Editing a nanobody against dihydroneopterin aldolase

The target is dihydroneopterin aldolase from Campylobacterota.

Target sequence: MRCTLRLQELTFYAIIGILPHEREVPQKVVIDIEIEYEYNQNSFIDYANVAKIVQDHIKMQKFELVEEALTSTATLLHKKFPQILSLSLTFVKPQILPNVRPSITCNLNFS

Starting nanobody, numbered sequentially along the chain rather than by an antibody scheme: QVQLQESGGGLVQPGGSLRLSCAASGTNLSEFANGWYRQAPGKERELVASIRLRDKTDYAESVEGRFTISRDNVKNTLYLQMNSLKPEDTAMYYCRDYFTDSWGQGTQVTVSS

Structure prediction before any mutation:
Amino acid sequence: MRCTLRLQELTFYAIIGILPHEREVPQKVVIDIEIEYEYNQNSFIDYANVAKIVQDHIKMQKFELVEEALTSTATLLHKKFPQILSLSLTFVKPQILPNVRPSITCNLNFS
Amino acid sequence: QVQLQESGGGLVQPGGSLRLSCAASGTNLSEFANGWYRQAPGKERELVASIRLRDKTDYAESVEGRFTISRDNVKNTLYLQMNSLKPEDTAMYYCRDYFTDSWGQGTQVTVSS
Repeated sequence: MRCTLRLQELTFYAIIGILPHEREVPQKVVIDIEIEYEYNQNSFIDYANVAKIVQDHIKMQKFELVEEALTSTATLLHKKFPQILSLSLTFVKPQILPNVRPSITCNLNFS
Repeated sequence: QVQLQESGGGLVQPGGSLRLSCAASGTNLSEFANGWYRQAPGKERELVASIRLRDKTDYAESVEGRFTISRDNVKNTLYLQMNSLKPEDTAMYYCRDYFTDSWGQGTQVTVSS
């Protein structure tokens, strides 16, 4: 049975970006996660574990590029949960610009 | 099953050097982040050095310039080269794989004057 797990507005502070102040000061980030996976009796995905993995990974790695953060996070999630069929990850920097909230979405398919 | 095994600790005089090793099985250390931590008696475990994607490194201020973290992708082994050792470096040293959130059992380093 194909199921979709959604985690919306996972919010935390992290070092991300290439600007000088971005390398020194953690900024607010908002992550949306959508996971399509094959469910059976022996293959579930714990959403609390997903949230912890994503948050801890991005905080630890101090990525410069959002695209690198998203692709690395997707690789980590698929390795942790091989039953994942596809991922959609959206990374928002809600405070980086005064009148726009830039975001990047990456979609990955593992089928 | 993930296993991390530290080695290379021992007794050394101040100013001496040691090289710690952490051999891993059940995980690939090169794909994500790894770190060395230490814990002196009666103190909390503290980060000494970490190595991140694309071999970017971070060091505690107390060891910067004296310690070097590295890893060998072929041997799946994390290293800590410790130079100019001080009595304050005496501790149990642990390796950590952040991907699996796994720890080794530790190797003792004693710097005795």

No experiment stands behind the structures or binding outcomes below; all are predictions.

The first step is Ala33Asn/Arg52Lys/Tyr98Phe, one edit in each of the binder's three binding loops, CDR1, CDR2 and CDR3. All three original residues pack against the target's Met60. Arg52 also touches the target's Gln61, hydrogen-bonds to its backbone, and lies near the like-charged target Arg23. This variant is predicted to bind much more loosely than the starting design, which stays in place. It has no reliable pose, so there are no new contacts to read. Changing three neighbors of one methionine may disturb a close fit, but no single edit can be blamed.

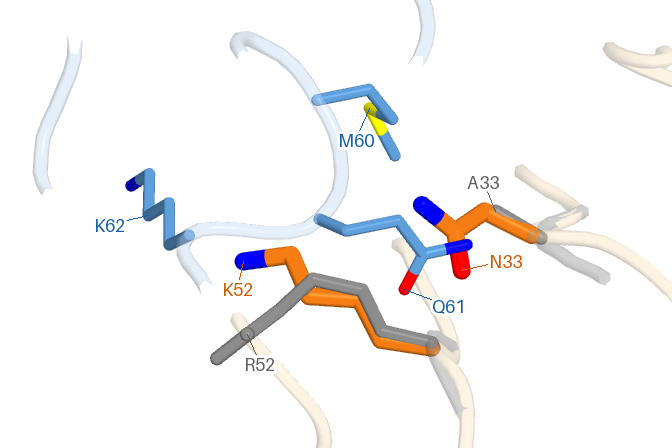
Arg52Lys and Ala33Asn, laid onto the earlier pose near target Met60, Gln61 and Lys62, with old side chains gray, new ones orange and target residues blue. In every panel, a dashed line is a polar contact in that particular model; only those that persist from model to model count as bonds in the text.

Next comes Asp58Ser/Tyr98Trp. Asp58, in CDR2, only grazes the target's Lys62, while Tyr98 rests on the target's Met60. With these edits, predicted recognition of the target deteriorates, and the starting design is kept. The placement is again uncertain. Tryptophan may be too broad for the space beside Met60, or the charge of Asp58 may matter more than its light contact suggests.

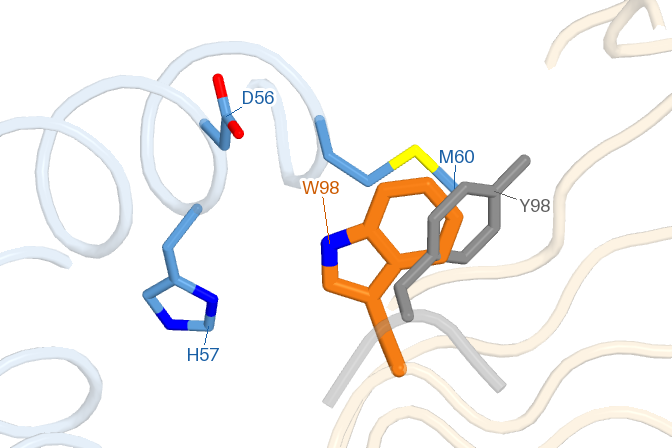
Tyr98Trp beside target Asp56, His57 and Met60.

Phe32Tyr/Tyr98Arg changes the binder's Tyr98 together with Phe32, a CDR1 residue that packs against the target's His57, Leu76 and Lys79. Carrying both edits, the binder is expected to attach about as firmly as before, and they are not adopted. Tyr32 packs on the target's Asp56, His57 and Leu76, hydrogen-bonding to Asp56 and to the backbone of Ile53 and His57. Arg98 keeps the Met60 contact and forms a salt bridge with Asp56. However, the binder's Phe99 loses its backbone hydrogen bond to the target's Lys80, and the binder's Arg96 comes near the target's like-charged Lys52. Gains and losses may cancel, especially as polar groups must shed water to make new bonds.

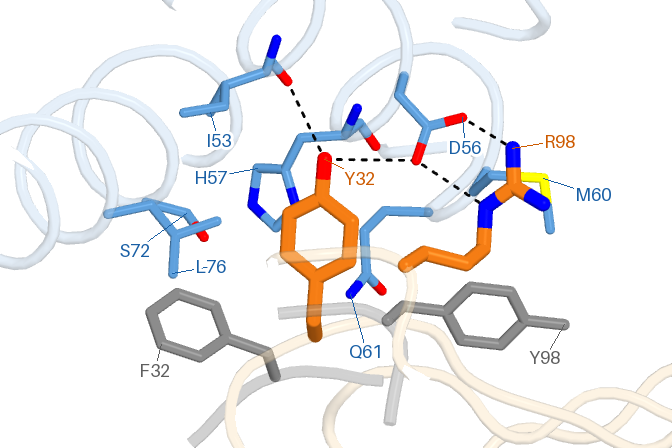
Phe32Tyr and Tyr98Arg among target residues including Asp56, His57, Met60 and Leu76.

The following step is Leu53Tyr/Phe99Tyr/Thr100Ser. Leu53, in CDR2, packs on the target's Gln61 and Phe63 and makes a backbone hydrogen bond to Gln61. In CDR3, Phe99 lies against the target's Leu76, Lys79 and Lys80, with a backbone bond to Lys80, which Thr100 just brushes. The prediction is probably tighter binding, and this becomes the best design so far. Tyr53 keeps the leucine's contacts and adds a hydrogen bond to the backbone of the target's Glu64. Tyr99 and Ser100 behave like their predecessors, and the binder's Arg52 leaves Met60. The added bond makes Tyr53 the likeliest contributor, though the three edits are not separated here.

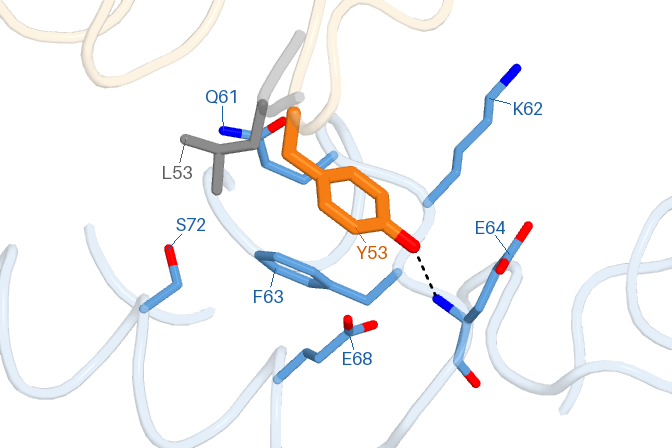
Leu53Tyr against target Gln61, Phe63, Glu64 and Glu68.

Tyr53Pro replaces that tyrosine, with its packing on target Gln61 and Phe63 and its bonds to Gln61 and Glu64. Modelled affinity falls, so the tyrosine stays. Pro53 makes no lasting contact, and the binder's Arg52 loses Gln61, although its Phe32 and Ala33 pick up contacts there. Proline has neither a backbone NH to donate nor the reach of an aromatic ring, which probably explains the loss.

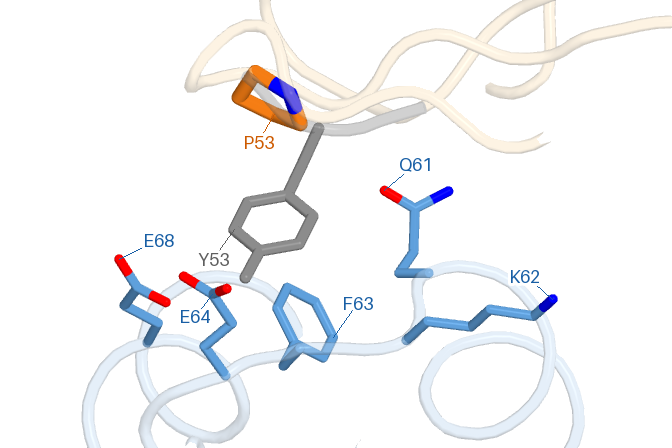
Tyr53Pro near target Gln61, Phe63 and Glu64.

In Ala33His/Arg52Tyr, two ring-shaped side chains enter the binder. Ala33 packs on the target's Met60, and Arg52 now touches the target's Gln61 and Lys62 while bonding to the Gln61 backbone. The pair is predicted to bind far more loosely than the best design so far and is dropped. No dependable pose emerges. Crowding around Met60 and Gln61 is plausible, from either ring or both.

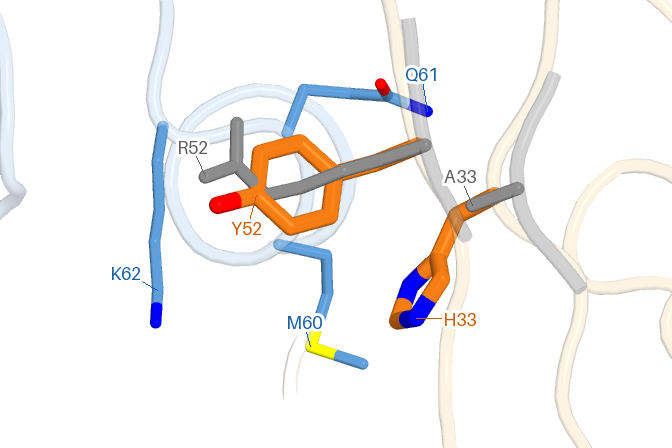
Arg52Tyr and Ala33His beside target Met60, Gln61 and Lys62.

Tyr53Ser keeps a hydroxyl but removes the binder's ring that lies on target Gln61 and Phe63 and reaches Glu64. Should this edit be made, recognition is expected to deteriorate sharply, so Tyr53 remains. The variant cannot be placed with confidence. Serine is presumably too short to supply either the packing or the distant hydrogen bond, though the contacts do not explain why it fares worse than proline.

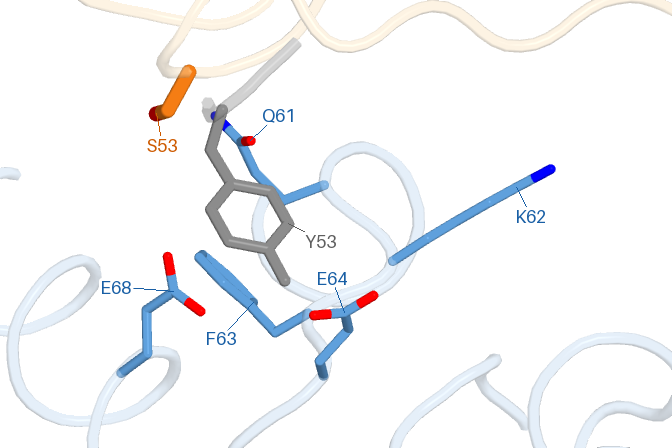
Tyr53Ser near target Gln61, Phe63 and Glu64.

The next step is Asn28Thr/Arg52Leu. Asn28, in CDR1, has no persistent target contact, while Arg52 sits on the target's Gln61 and Lys62, bonded to the Gln61 backbone and close to Arg23. With these edits the binder is predicted to attach more firmly, and both are carried forward. Thr28 still makes no steady contact. Leu52 gives up the hydrogen bond but packs on the target's Met60 and Gln61. The likely benefit is a nonpolar contact in place of a positive charge near the target's Arg23 and Lys62, although an indirect effect of Thr28 remains possible.

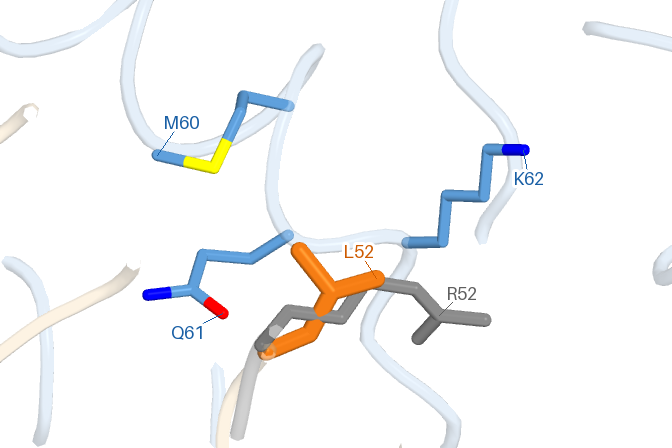
Arg52Leu with target Met60, Gln61 and Lys62.

Leu52His/Tyr98Val changes two binder residues that touch the target's Met60, with Leu52 also on Gln61. The result is probably much looser binding than the best design so far, and neither edit is kept. His52 bonds to the target's Gln61 backbone and packs on Gln61 and Lys62, but leaves Met60. Val98 still touches Met60, with a much smaller side chain. Poorer coverage of the methionine may be the cause, and the regained hydrogen bond does not appear to make up for it.

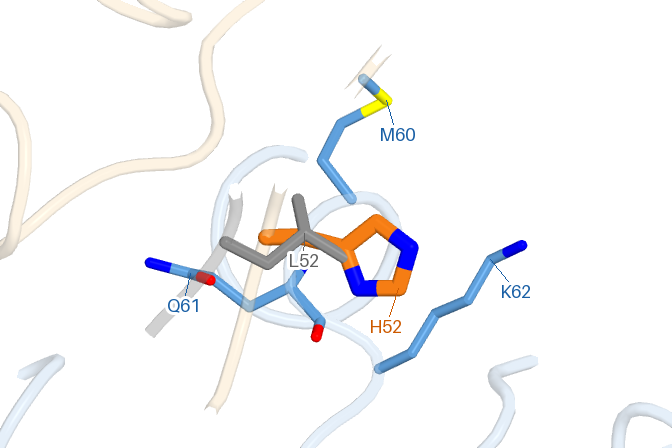
Leu52His with target Met60, Gln61 and Lys62.

Tyr53Phe removes only the hydroxyl from the binder's tyrosine, which packs on target Gln61 and Phe63 and bonds to the Glu64 backbone. Computed affinity falls, and the tyrosine is retained. Phe53 keeps the backbone bond to Gln61 and packs on the target's Phe63 and Glu68, but the Glu64 bond is gone. This is the cleanest evidence that the hydroxyl helps, apparently when a ring holds it out toward the target's loop.

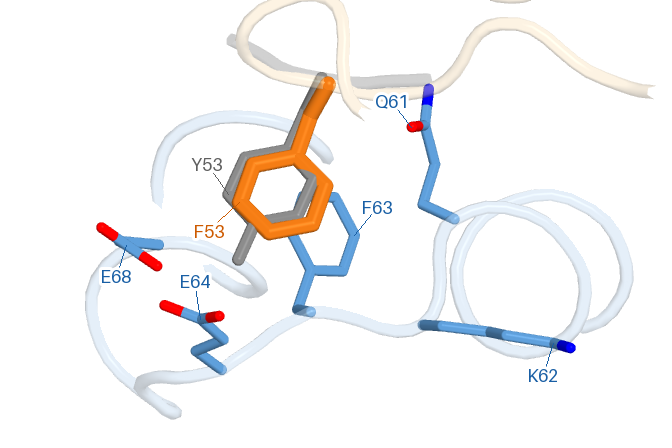
Tyr53Phe against target Gln61, Phe63, Glu64 and Glu68.

Ala33Gly takes away the binder's methyl group that touches the target's Met60. This variant is predicted to bind more tightly and becomes the best design so far. Gly33 itself only brushes the target's Gln61. Its neighbor Phe32, however, gains a backbone hydrogen bond to Gln61 and packs on the target's Thr75, leaving His57. Extra room or backbone freedom probably lets CDR1 settle differently, so an edit can help mainly through the residue next door.

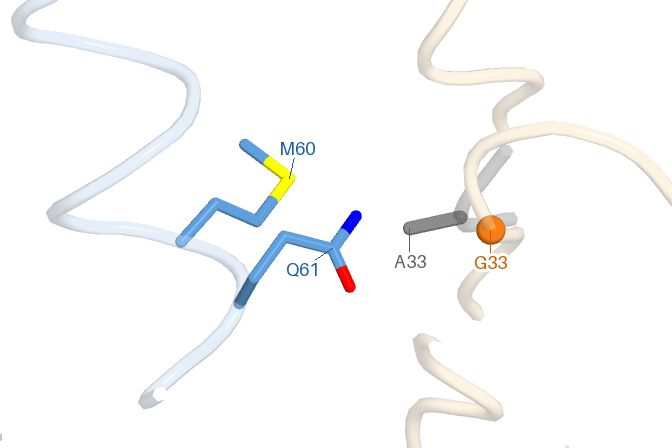
Ala33Gly beside target Met60 and Gln61.

Phe32Met alters that neighbor, whose ring now lies on the target's Thr75, Leu76 and Lys79 while its backbone bonds to Gln61. Predicted recognition deteriorates, and Phe32 stays. Met32 keeps the backbone bond and packs on the target's His57 and Leu76, but loses Thr75 and Lys79. A flexible chain seems to cover this helical surface less well than a flat ring.

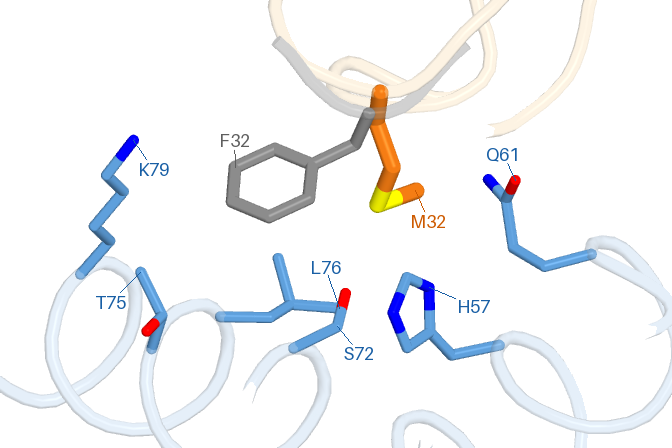
Phe32Met among target His57, Gln61, Thr75, Leu76 and Lys79.

Arg96Tyr changes a CDR3 residue that has only a glancing contact with the target's Met60. Carrying it, the binder is expected to attach less firmly, so the arginine is kept. Tyr96 has no steady target contact, while the binder's Leu52, which had slipped off Met60, returns to it. These contacts do not explain the loss.

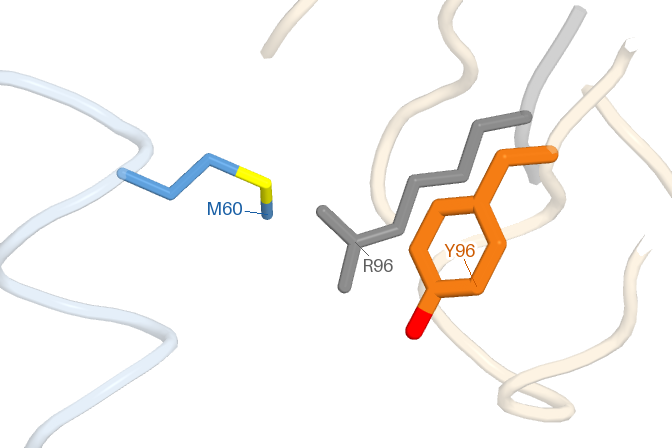
Arg96Tyr near target Met60.

Gly33Tyr/Asp58Glu enlarges two binder residues. Gly33 lightly touches the target's Gln61, and Asp58 by now forms a salt bridge with the target's Lys62. Binding is predicted to be far looser than for the best design so far, and the pair is set aside. There is no trustworthy pose. Since glutamate preserves the charge, suspicion falls mainly on a large ring placed where even removing a methyl helps, though the step does not isolate it.

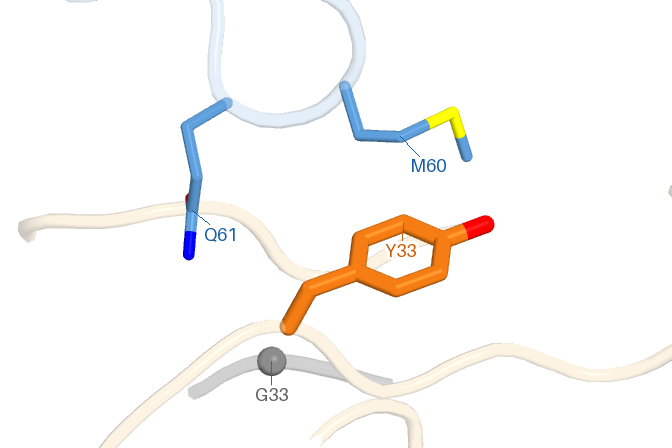
Gly33Tyr beside target Met60 and Gln61.

With Gly33Ala/Leu52Tyr, the binder changes at two residues next to the target's Gln61, which Gly33 grazes and Leu52 packs against. Its modelled affinity falls steeply, without a dependable pose, and both edits are discarded. Restoring alanine probably costs something, but earlier designs are placed well enough with it. That points toward Tyr52, also present in Ala33His/Arg52Tyr, as too bulky for this spot.

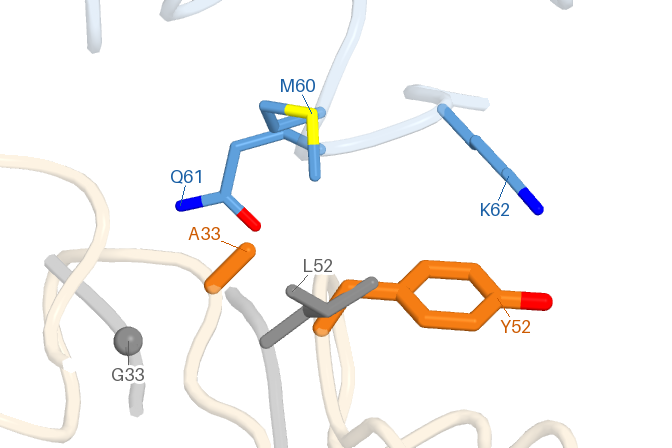
Leu52Tyr and Gly33Ala beside target Met60, Gln61 and Lys62.

Next is Glu31Gln/Leu52Asp/Tyr53Trp. Glu31, in CDR1, makes a salt bridge with the target's Lys79, and Leu52 packs on the target's Gln61. Tyr53 now packs on target Gln61, Phe63 and Glu68, with hydrogen bonds to Gln61, Glu64 and Glu68. This variant is predicted to bind much more loosely and is not kept. Its position on the target is uncertain. It neutralizes a paired charge, puts a charge at a packing position and removes the tyrosine hydroxyl, any of which could contribute.

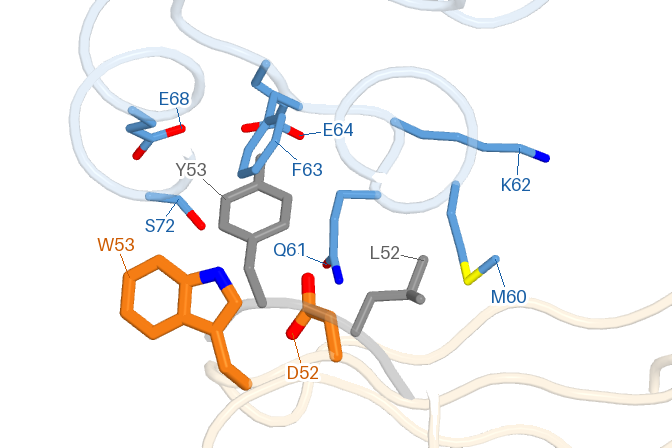
Tyr53Trp and Leu52Asp, laid onto the earlier pose near target Met60, Gln61, Phe63, Glu64 and Glu68.

Glu31Asp/Tyr98Phe shortens the binder's acid that pairs with target Lys79 and removes the hydroxyl from the ring on target Met60. With these edits, predicted recognition improves, giving a new best design so far. Asp31 keeps the salt bridge, Phe98 keeps the packing, and the binder's Leu52 regains Met60. A less flexible acid or a more nonpolar setting for the methionine could explain the gain. Phe98 also appears in the first step, which suggests that the loss there involves the accompanying edits.

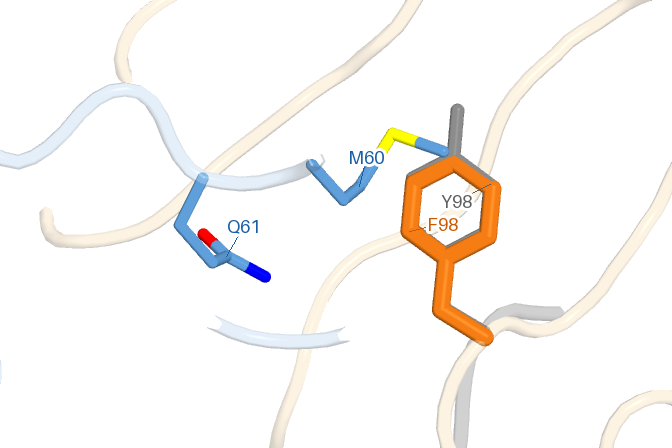
Tyr98Phe beside target Met60 and Gln61.

Leu52Phe/Lys56Asn/Tyr99Asp touches three parts of the interface. The binder's Leu52 packs on target Met60 and Gln61, and its Lys56 forms a salt bridge with target Glu64. Its Tyr99 lies on target Leu76, Lys79 and Lys80, with a backbone bond to Lys80. Carrying these edits, the binder is expected to attach far less firmly, so they are dropped. No convincing pose is found. Aspartate might seem a good partner for two lysines, but it cannot replace a ring lying along their nonpolar stems. The lost salt bridge and a ring at position 52 are equally possible causes.

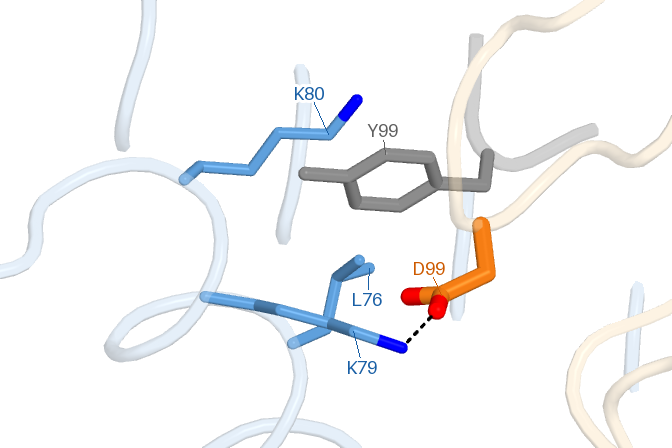
Tyr99Asp near target Leu76, Lys79 and Lys80.

The best design overall is the one reached with Glu31Asp/Tyr98Phe. It carries Asn28Thr/Glu31Asp/Ala33Gly/Arg52Leu/Leu53Tyr/Tyr98Phe/Phe99Tyr/Thr100Ser and is predicted to bind far better than the start, with a confidently modelled interface.

Final sequence: QVQLQESGGGLVQPGGSLRLSCAASGTTLSDFGNGWYRQAPGKERELVASILYRDKTDYAESVEGRFTISRDNVKNTLYLQMNSLKPEDTAMYYCRDFYSDSWGQGTQVTVSS

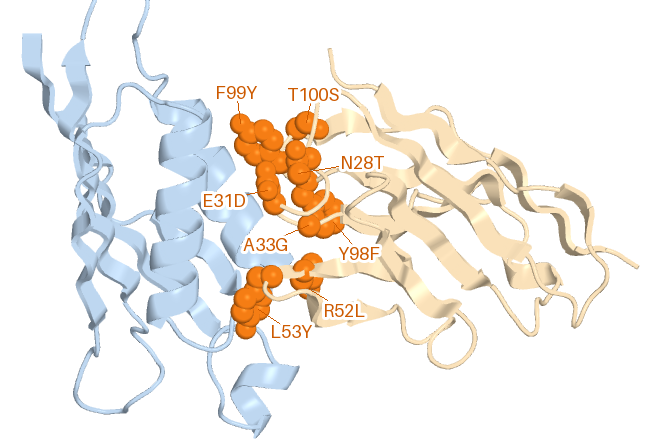
The whole final complex, with the target pale blue, the binder pale orange and side chains that differ from the start as orange spheres.

For this target, the predictions favor nonpolar packing on two helical patches, with matched charges around them. At the target's Met60 and Gln61, they favor leucine at binder position 52, phenylalanine at 98 and glycine at 33, which seems to let the backbone of Phe32 bond to Gln61. The target's Thr75, Leu76, Lys79 and Lys80 suit aromatic rings at binder positions 32 and 99. At binder position 53, tyrosine offers both a ring for the target's Phe63 and a hydroxyl for the Glu64 backbone. The binder's Asp31, Arg54, Lys56 and Asp58 pair with the target's Lys79, Glu68, Glu64 and Lys62 respectively, though none of these bridges is tested alone.

The predictions disfavor proline, serine or phenylalanine at binder position 53, methionine at 32 and tyrosine at 96. With less certainty, because the edits come in groups, they also disfavor anything larger than alanine at 33, rings or aspartate at 52, tryptophan or valine at 98, and aspartate at 99.